User: The target is inorganic diphosphatase from Hymenobacter.

Target sequence: MPPYSKERRLLQVVVEIPAGTNHEQHYDPATHEFVPTQQAGVERVVEFLPFPGNYGFVPGTRSTTQANSTSVQPVQALVLAESAPAGTILEVVPIGVVLLDVDGALEQTILAVPARPAQRILPDVTDWATLQRRYPAVRQALGLWFQHRNPSAATRIAGWKDEKYAEQQIKAQLQ

Starting minibinder: SYKRQEKIAVKLLKTLMKAYNKADKNEKNADGDDKERYKAEKRWFRFLMMLARMAIRRRRRKQ

Backbone model:
Amino acid sequence: MPPYSKERRLLQVVVEIPAGTNHEQHYDPATHEFVPTQQAGVERVVEFLPFPGNYGFVPGTRSTTQANSTSVQPVQALVLAESAPAGTILEVVPIGVVLLDVDGALEQTILAVPARPAQRILPDVTDWATLQRRYPAVRQALGLWFQHRNPSAATRIAGWKDEKYAEQQIKAQLQ
Amino acid sequence: SYKRQEKIAVKLLKTLMKAYNKADKNEKNADGDDKERYKAEKRWFRFLMMLARMAIRRRRRKQ
């Protein structure tokens, strides 16, 4: 699966965890299945606030930052859209990046919106400046969610970056 | 702790309620495309408030 759609050359995200759900899962490329994410032998469940968007990965990428896992992970993204089933491929516009310090390890997650305007739940948001100006409460809620989604880790927001940084990071991490 | 997570979720809920009320006021004072934008804001803030309320209920049951 390419990171950019062939026809429109838009960034793609494969949904792993639908918006509004709280059971973490990930795509296993060896079996082509979505499997529950485990922590200490038990299924990882987000108990603070269920996922505020569709969480998934950019296919054809390999993260160069350390993740809190035992395997190399693709670039991760949160898409601000109505809930989509796991396995859905969304064409998106990146609008930013959240930088996280998770127990001392740097992680990042792309923030994106649907490429099709009709699918956007935040109208007219296609860049970081517009999100911050028009919807500051949304950014505040996302920050709290990222900080508290994993209560067994000490997570701190290390920063927020814009869509230009997002594009640079994605291109730097293409396979 | 469960108590700390409940307090955070309550603070988040209060923040979201203020944002919803502002969007509601703006929507009533708007027309055309601006009115539709504020309606979309209200829908998403309502969704986030629902998630925060779920989180609060879960934390209270565990205390």

All structures and binding effects here are predictions from modelled interfaces, not measurements. What does the binder mutation A40W do?

Model: A40W scores far below the starting design. The binder's A40, on helix 2, rests against target P123, and with tryptophan there the complex cannot be modelled reliably. A spot that suits a methyl group probably lacks room for an indole ring. The start remains the working design.

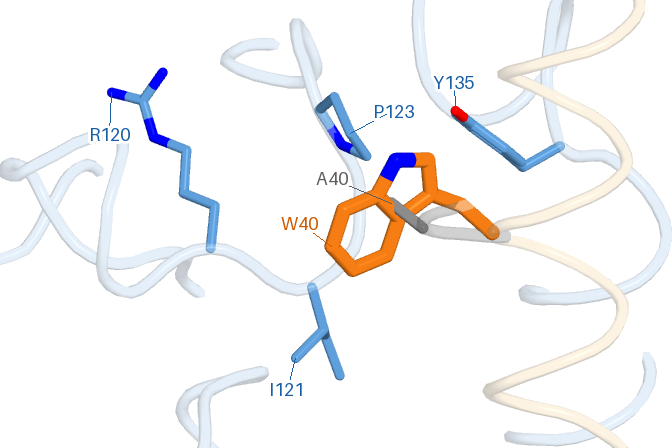
A40W near target I121, P123 and Y135, with the old side chain gray, the new one orange and target residues blue. Here and below, any dashes link polar atoms that lie close in one sampled model; only those that persist from model to model count as bonds in the text.

User: What about A55V?

Model: Predicted binding is about the same, so alanine stays. On helix 2, binder A55 touches target F48, and valine reaches target L49 as well, while binder W44 loses target L80. This hydrophobic loop patch seems to accept a slightly larger side chain without rewarding it.

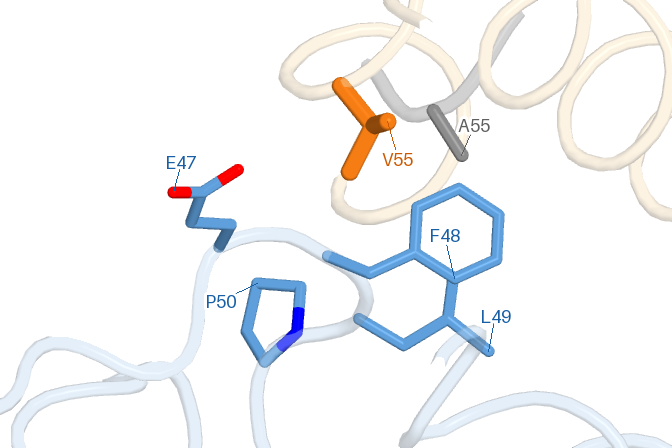
A55V beside target E47, F48, L49 and P50.

User: How does F47T fare?

Model: This candidate is a poorer predicted binder and is set aside. The ring of binder F47, on helix 2, lies against target loop residues G20 and P52. Glycine and proline offer good surfaces for a flat ring, which a short, polar threonine probably cannot cover, though its placement is uncertain.

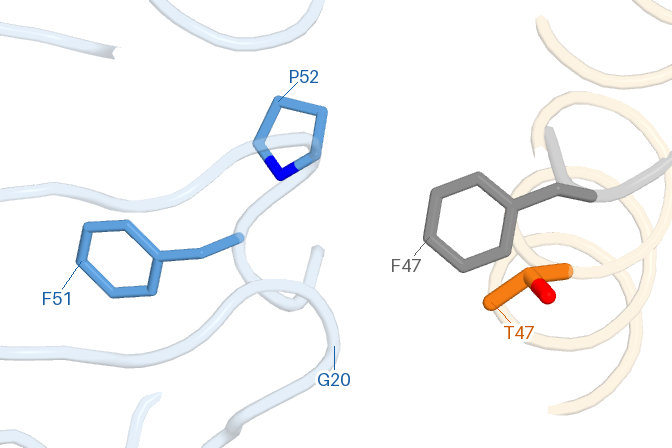
F47T with target G20, F51 and P52.

User: And I8Y, on helix 1?

Model: I8Y is expected to hurt, so isoleucine stays. Binder I8 nestles against target F48 and H148. The tyrosine candidate has no dependable bound structure, but its longer, rigid side chain may fit badly beside those two rings.

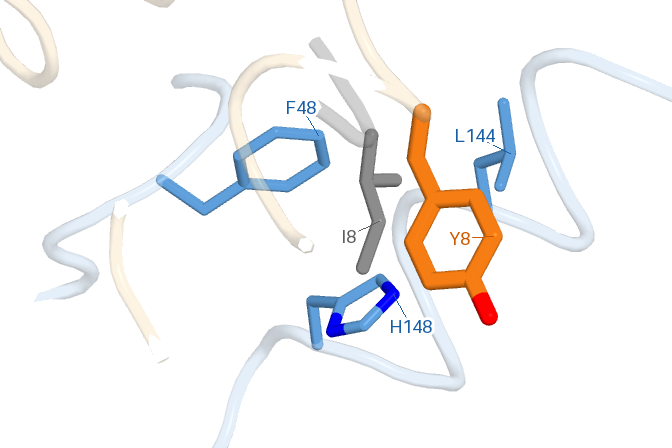
I8Y near target F48, L144 and H148.

User: What happens with R59I?

Model: It scores level with the working design and is not kept. Near the end of helix 2, binder R59 lies against target E47, forming a salt bridge with it and a hydrogen bond to its backbone. Isoleucine gives up all of this and only grazes target F48, while binder A55 switches from target F48 to L49. The arginine's polar contacts appear to be worth little, perhaps because water competes for them.

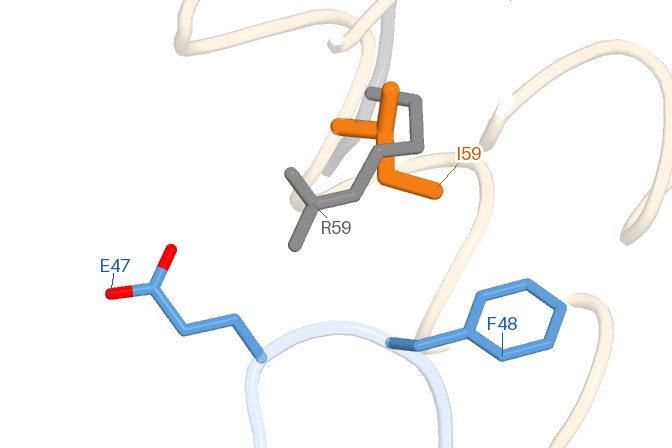
R59I beside target E47 and F48.

User: And R59Y at the same position?

Model: Predicted binding is again essentially unchanged, and arginine stays. Tyrosine leans on target E47 and hydrogen-bonds to the backbone of both E47 and F48. Binder L12 gains target F48, and binder A52 and A55 gain target L49, but A55 loses target F48 and binder W44 loses target L80. The contacts are reshuffled with no net benefit.

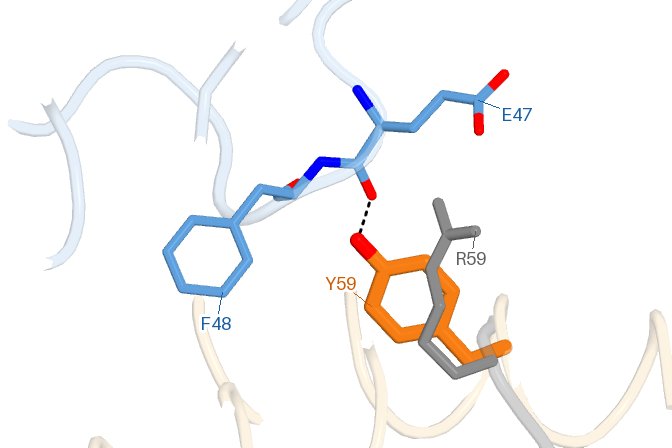
R59Y beside target E47 and F48.

User: What does W44D do?

Model: Predicted binding is far weaker, and the mutation is dropped. From helix 2, binder W44 sits among target L80, I121, L122 and V138, all hydrophobic. No trustworthy arrangement emerges with aspartate, which would probably leave this pocket unfilled and bury a charge with no partner.

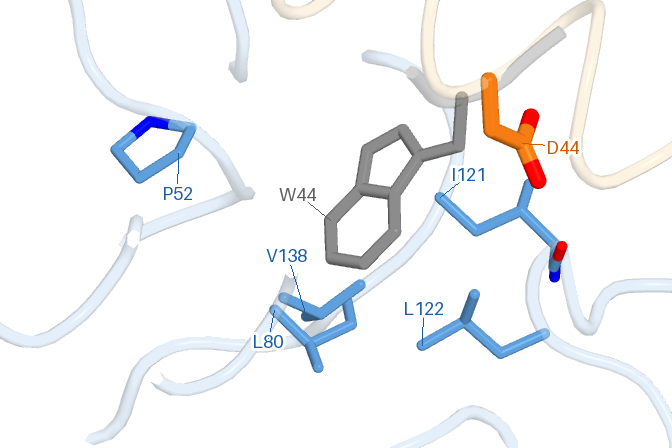
W44D laid onto the earlier design's pose, with target L80, I121, L122 and V138.

User: How about F45R?

Model: F45R scores far below the working design and is not kept. Binder F45, on helix 2, meets A137 and V138 on a target helix. Where arginine would sit is unclear, but these nonpolar side chains offer nothing to offset its charge, which may explain the drop.

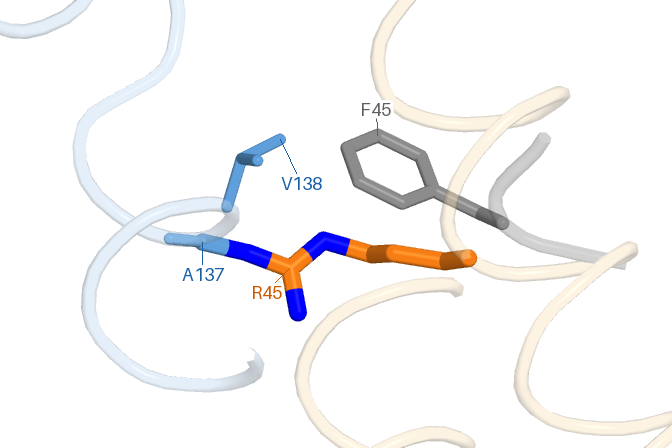
F45R next to target A137 and V138.

User: What is the effect of L12V?

Model: It makes a poorer predicted binder, so leucine stays. Binder L12 reaches from helix 1 to target L49, A141 and L144, whereas valine retains only L49. Binder F47 also loses target G20 and P52. Leucine's extra length seems needed to bridge the target's loop and helix, and may help seat the rest of the binder.

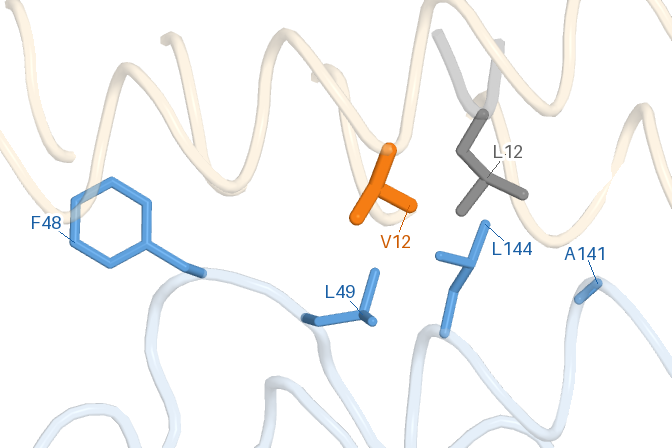
L12V among target F48, L49, A141 and L144.

User: And A52G?

Model: A52G is expected to hurt and is left out. Binder A52 only brushes target L49, and the glycine candidate cannot be placed with confidence, so contacts explain little. Glycine's flexibility may destabilize helix 2.

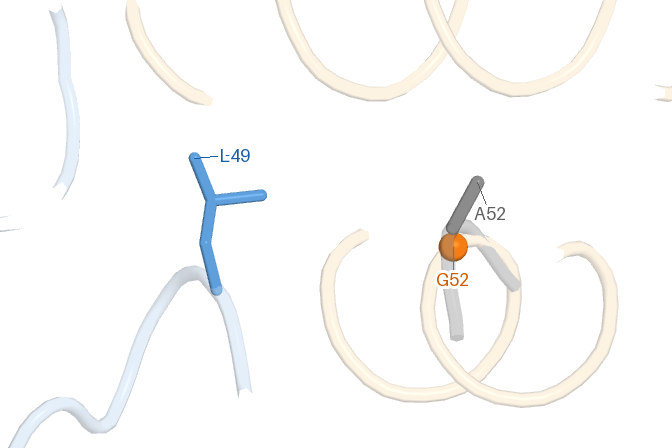
A52G near target L49.

User: What does F45L give?

Model: Predicted binding is far stronger, and this candidate becomes the working design. Phenylalanine touched target A137 and V138, yet leucine makes no consistent contact with the target. Meanwhile, binder W44 gains target L142 and binder A40 loses target P123. The smaller, still nonpolar residue may let its neighbor settle into the pocket, though the contacts do not fully explain so large a gain.

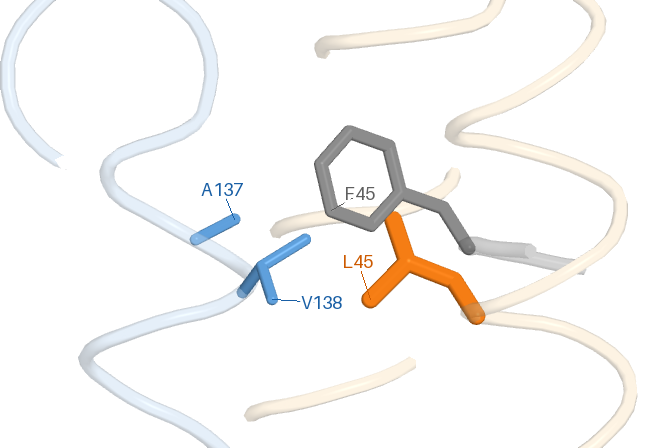
F45L next to target A137 and V138.

User: What about adding W44M?

Model: W44M scores above the working design and is carried forward with F45L. Tryptophan here contacts target L80, I121, V138 and L142, while methionine contacts I121, L122 and V138. Binder L16, L48 and M54 gain target A137, V138 and P50, respectively. Binder Q5 loses target P151, and binder R37 loses its salt bridge to target D124 and its packing against R134. A slimmer, flexible hydrophobic side chain plausibly satisfies the pocket while letting other nonpolar residues approach.

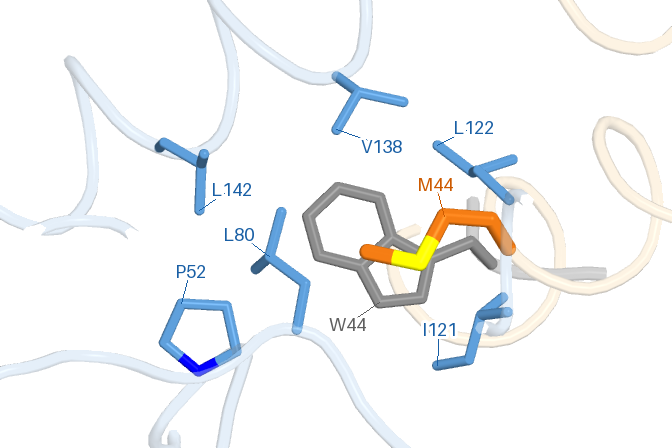
W44M among target L80, I121, L122, V138 and L142.

User: How does L48P compare?

Model: It is a far poorer predicted binder, so leucine stays. Binder L48 presses against target V138, and the proline candidate yields no reliable complex. Proline lacks the backbone hydrogen-bond donor a helix needs, so it probably distorts helix 2 in the middle of the interface.

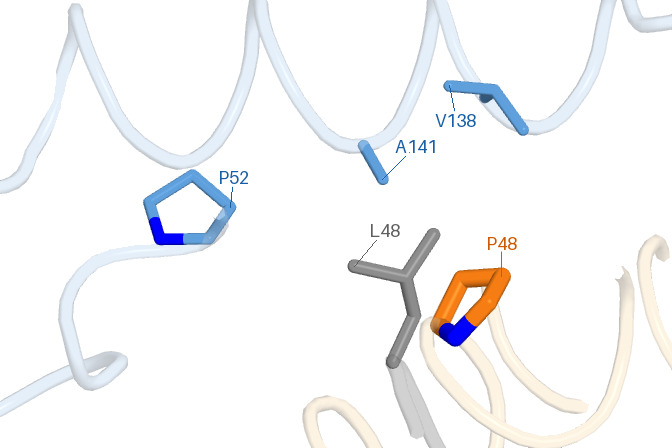
L48P with target P52, V138 and A141.

User: And R59A?

Model: R59A is expected to help and joins the working design. Binder R59 lay against target E47 and hydrogen-bonded to its backbone. Alanine has no lasting target contact, but binder R58 takes over both interactions, while binder A9 loses target F48. A small, helix-favoring residue may make room for that handover. Isoleucine and tyrosine were neutral before W44M/F45L was present, so the comparison with them is indirect.

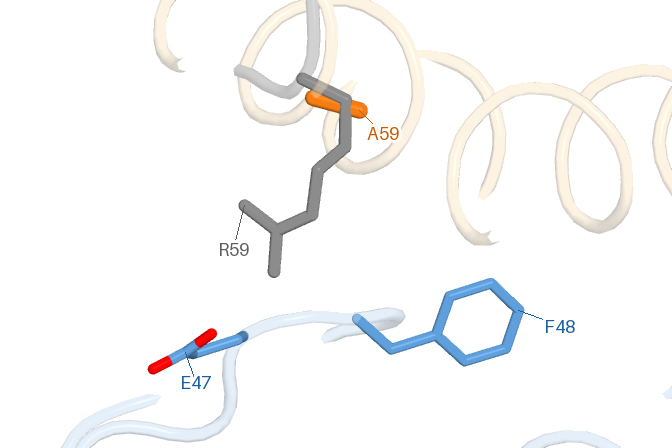
R59A beside target E47 and F48.

User: What does R37L change?

Model: Predicted binding hardly moves, and arginine stays. Binder R37, on helix 2, touches target D124 but sits near the like charge of target R134. Leucine removes that pairing, keeps D124 and adds target P123, which binder A40 also regains. These favorable-looking changes bring no gain, suggesting that the repulsion costs little.

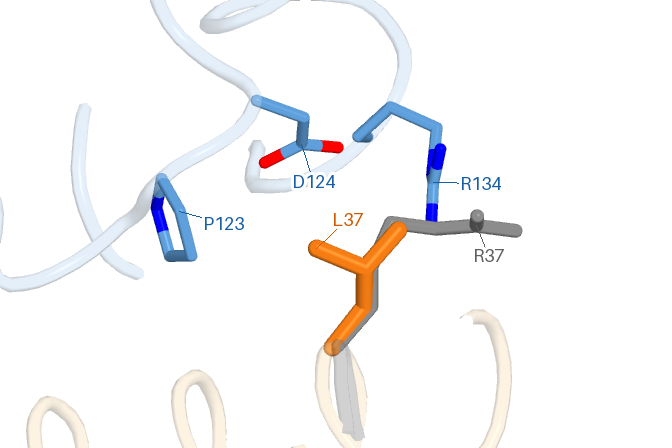
R37L near target P123, D124 and R134.

User: How does A55I do?

Model: It scores far below the working design and is dropped. Binder A55 touches target F48 and L49, whereas isoleucine meets L49, L144 and H148 as the binder shifts position. Binder I8 loses target F48 and H148, and binder L12 trades target L49 for Q140, although binder R37 and F47 gain target P123 and P50, respectively. Valine was tolerated in the starting design, so isoleucine may exceed a size limit and displace helix 1.

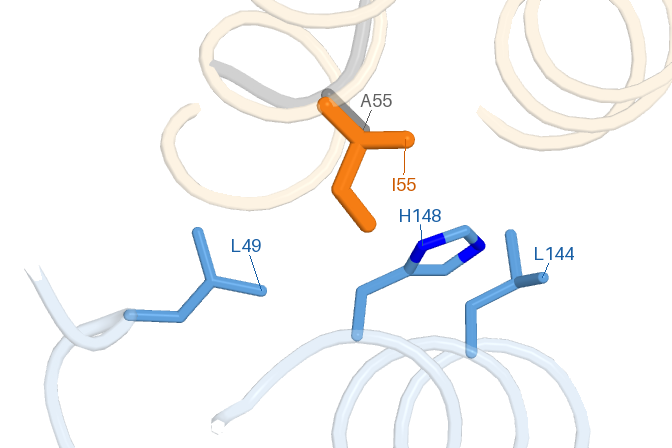
A55I with target L49, L144 and H148, the old binder laid onto the new pose.

User: Which design ranks highest overall?

Model: The one carrying W44M/F45L/R59A. It is a far better predicted binder than the start, and its interface is modelled with confidence.

Final sequence: SYKRQEKIAVKLLKTLMKAYNKADKNEKNADGDDKERYKAEKRMLRFLMMLARMAIRRARRKQ

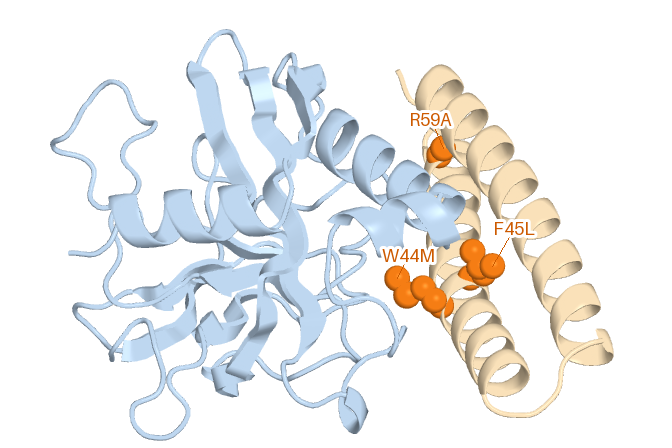
The whole final complex, with the target pale blue, the binder pale orange and the side chains of W44M/F45L/R59A as orange spheres.

User: What does this target want from a binder?

Model: The predictions favor a hydrophobic face across both helices, with side chains of well-matched size. On helix 1, they prefer isoleucine at binder position 8, against target F48, L144 and H148, and leucine at 12, spanning target L49, A141 and L144.

On helix 2, they favor methionine at 44 for the pocket at target I121, L122 and V138, with leucine rather than phenylalanine beside it at 45. Phenylalanine at 47 covers target G20 and P52, leucine at 48 meets target V138 and A141, and a small residue at 55 fits target F48 and L49. Arginine appears dispensable at binder positions 37 and 59, and alanine is favored at 59, with binder R58 reaching target E47.

The predictions argue against charge at binder positions 44 and 45, extra bulk such as tyrosine at 8, tryptophan at 40 or isoleucine at 55, shorter side chains at 12 and 47, and helix breakers such as proline at 48 or glycine at 52.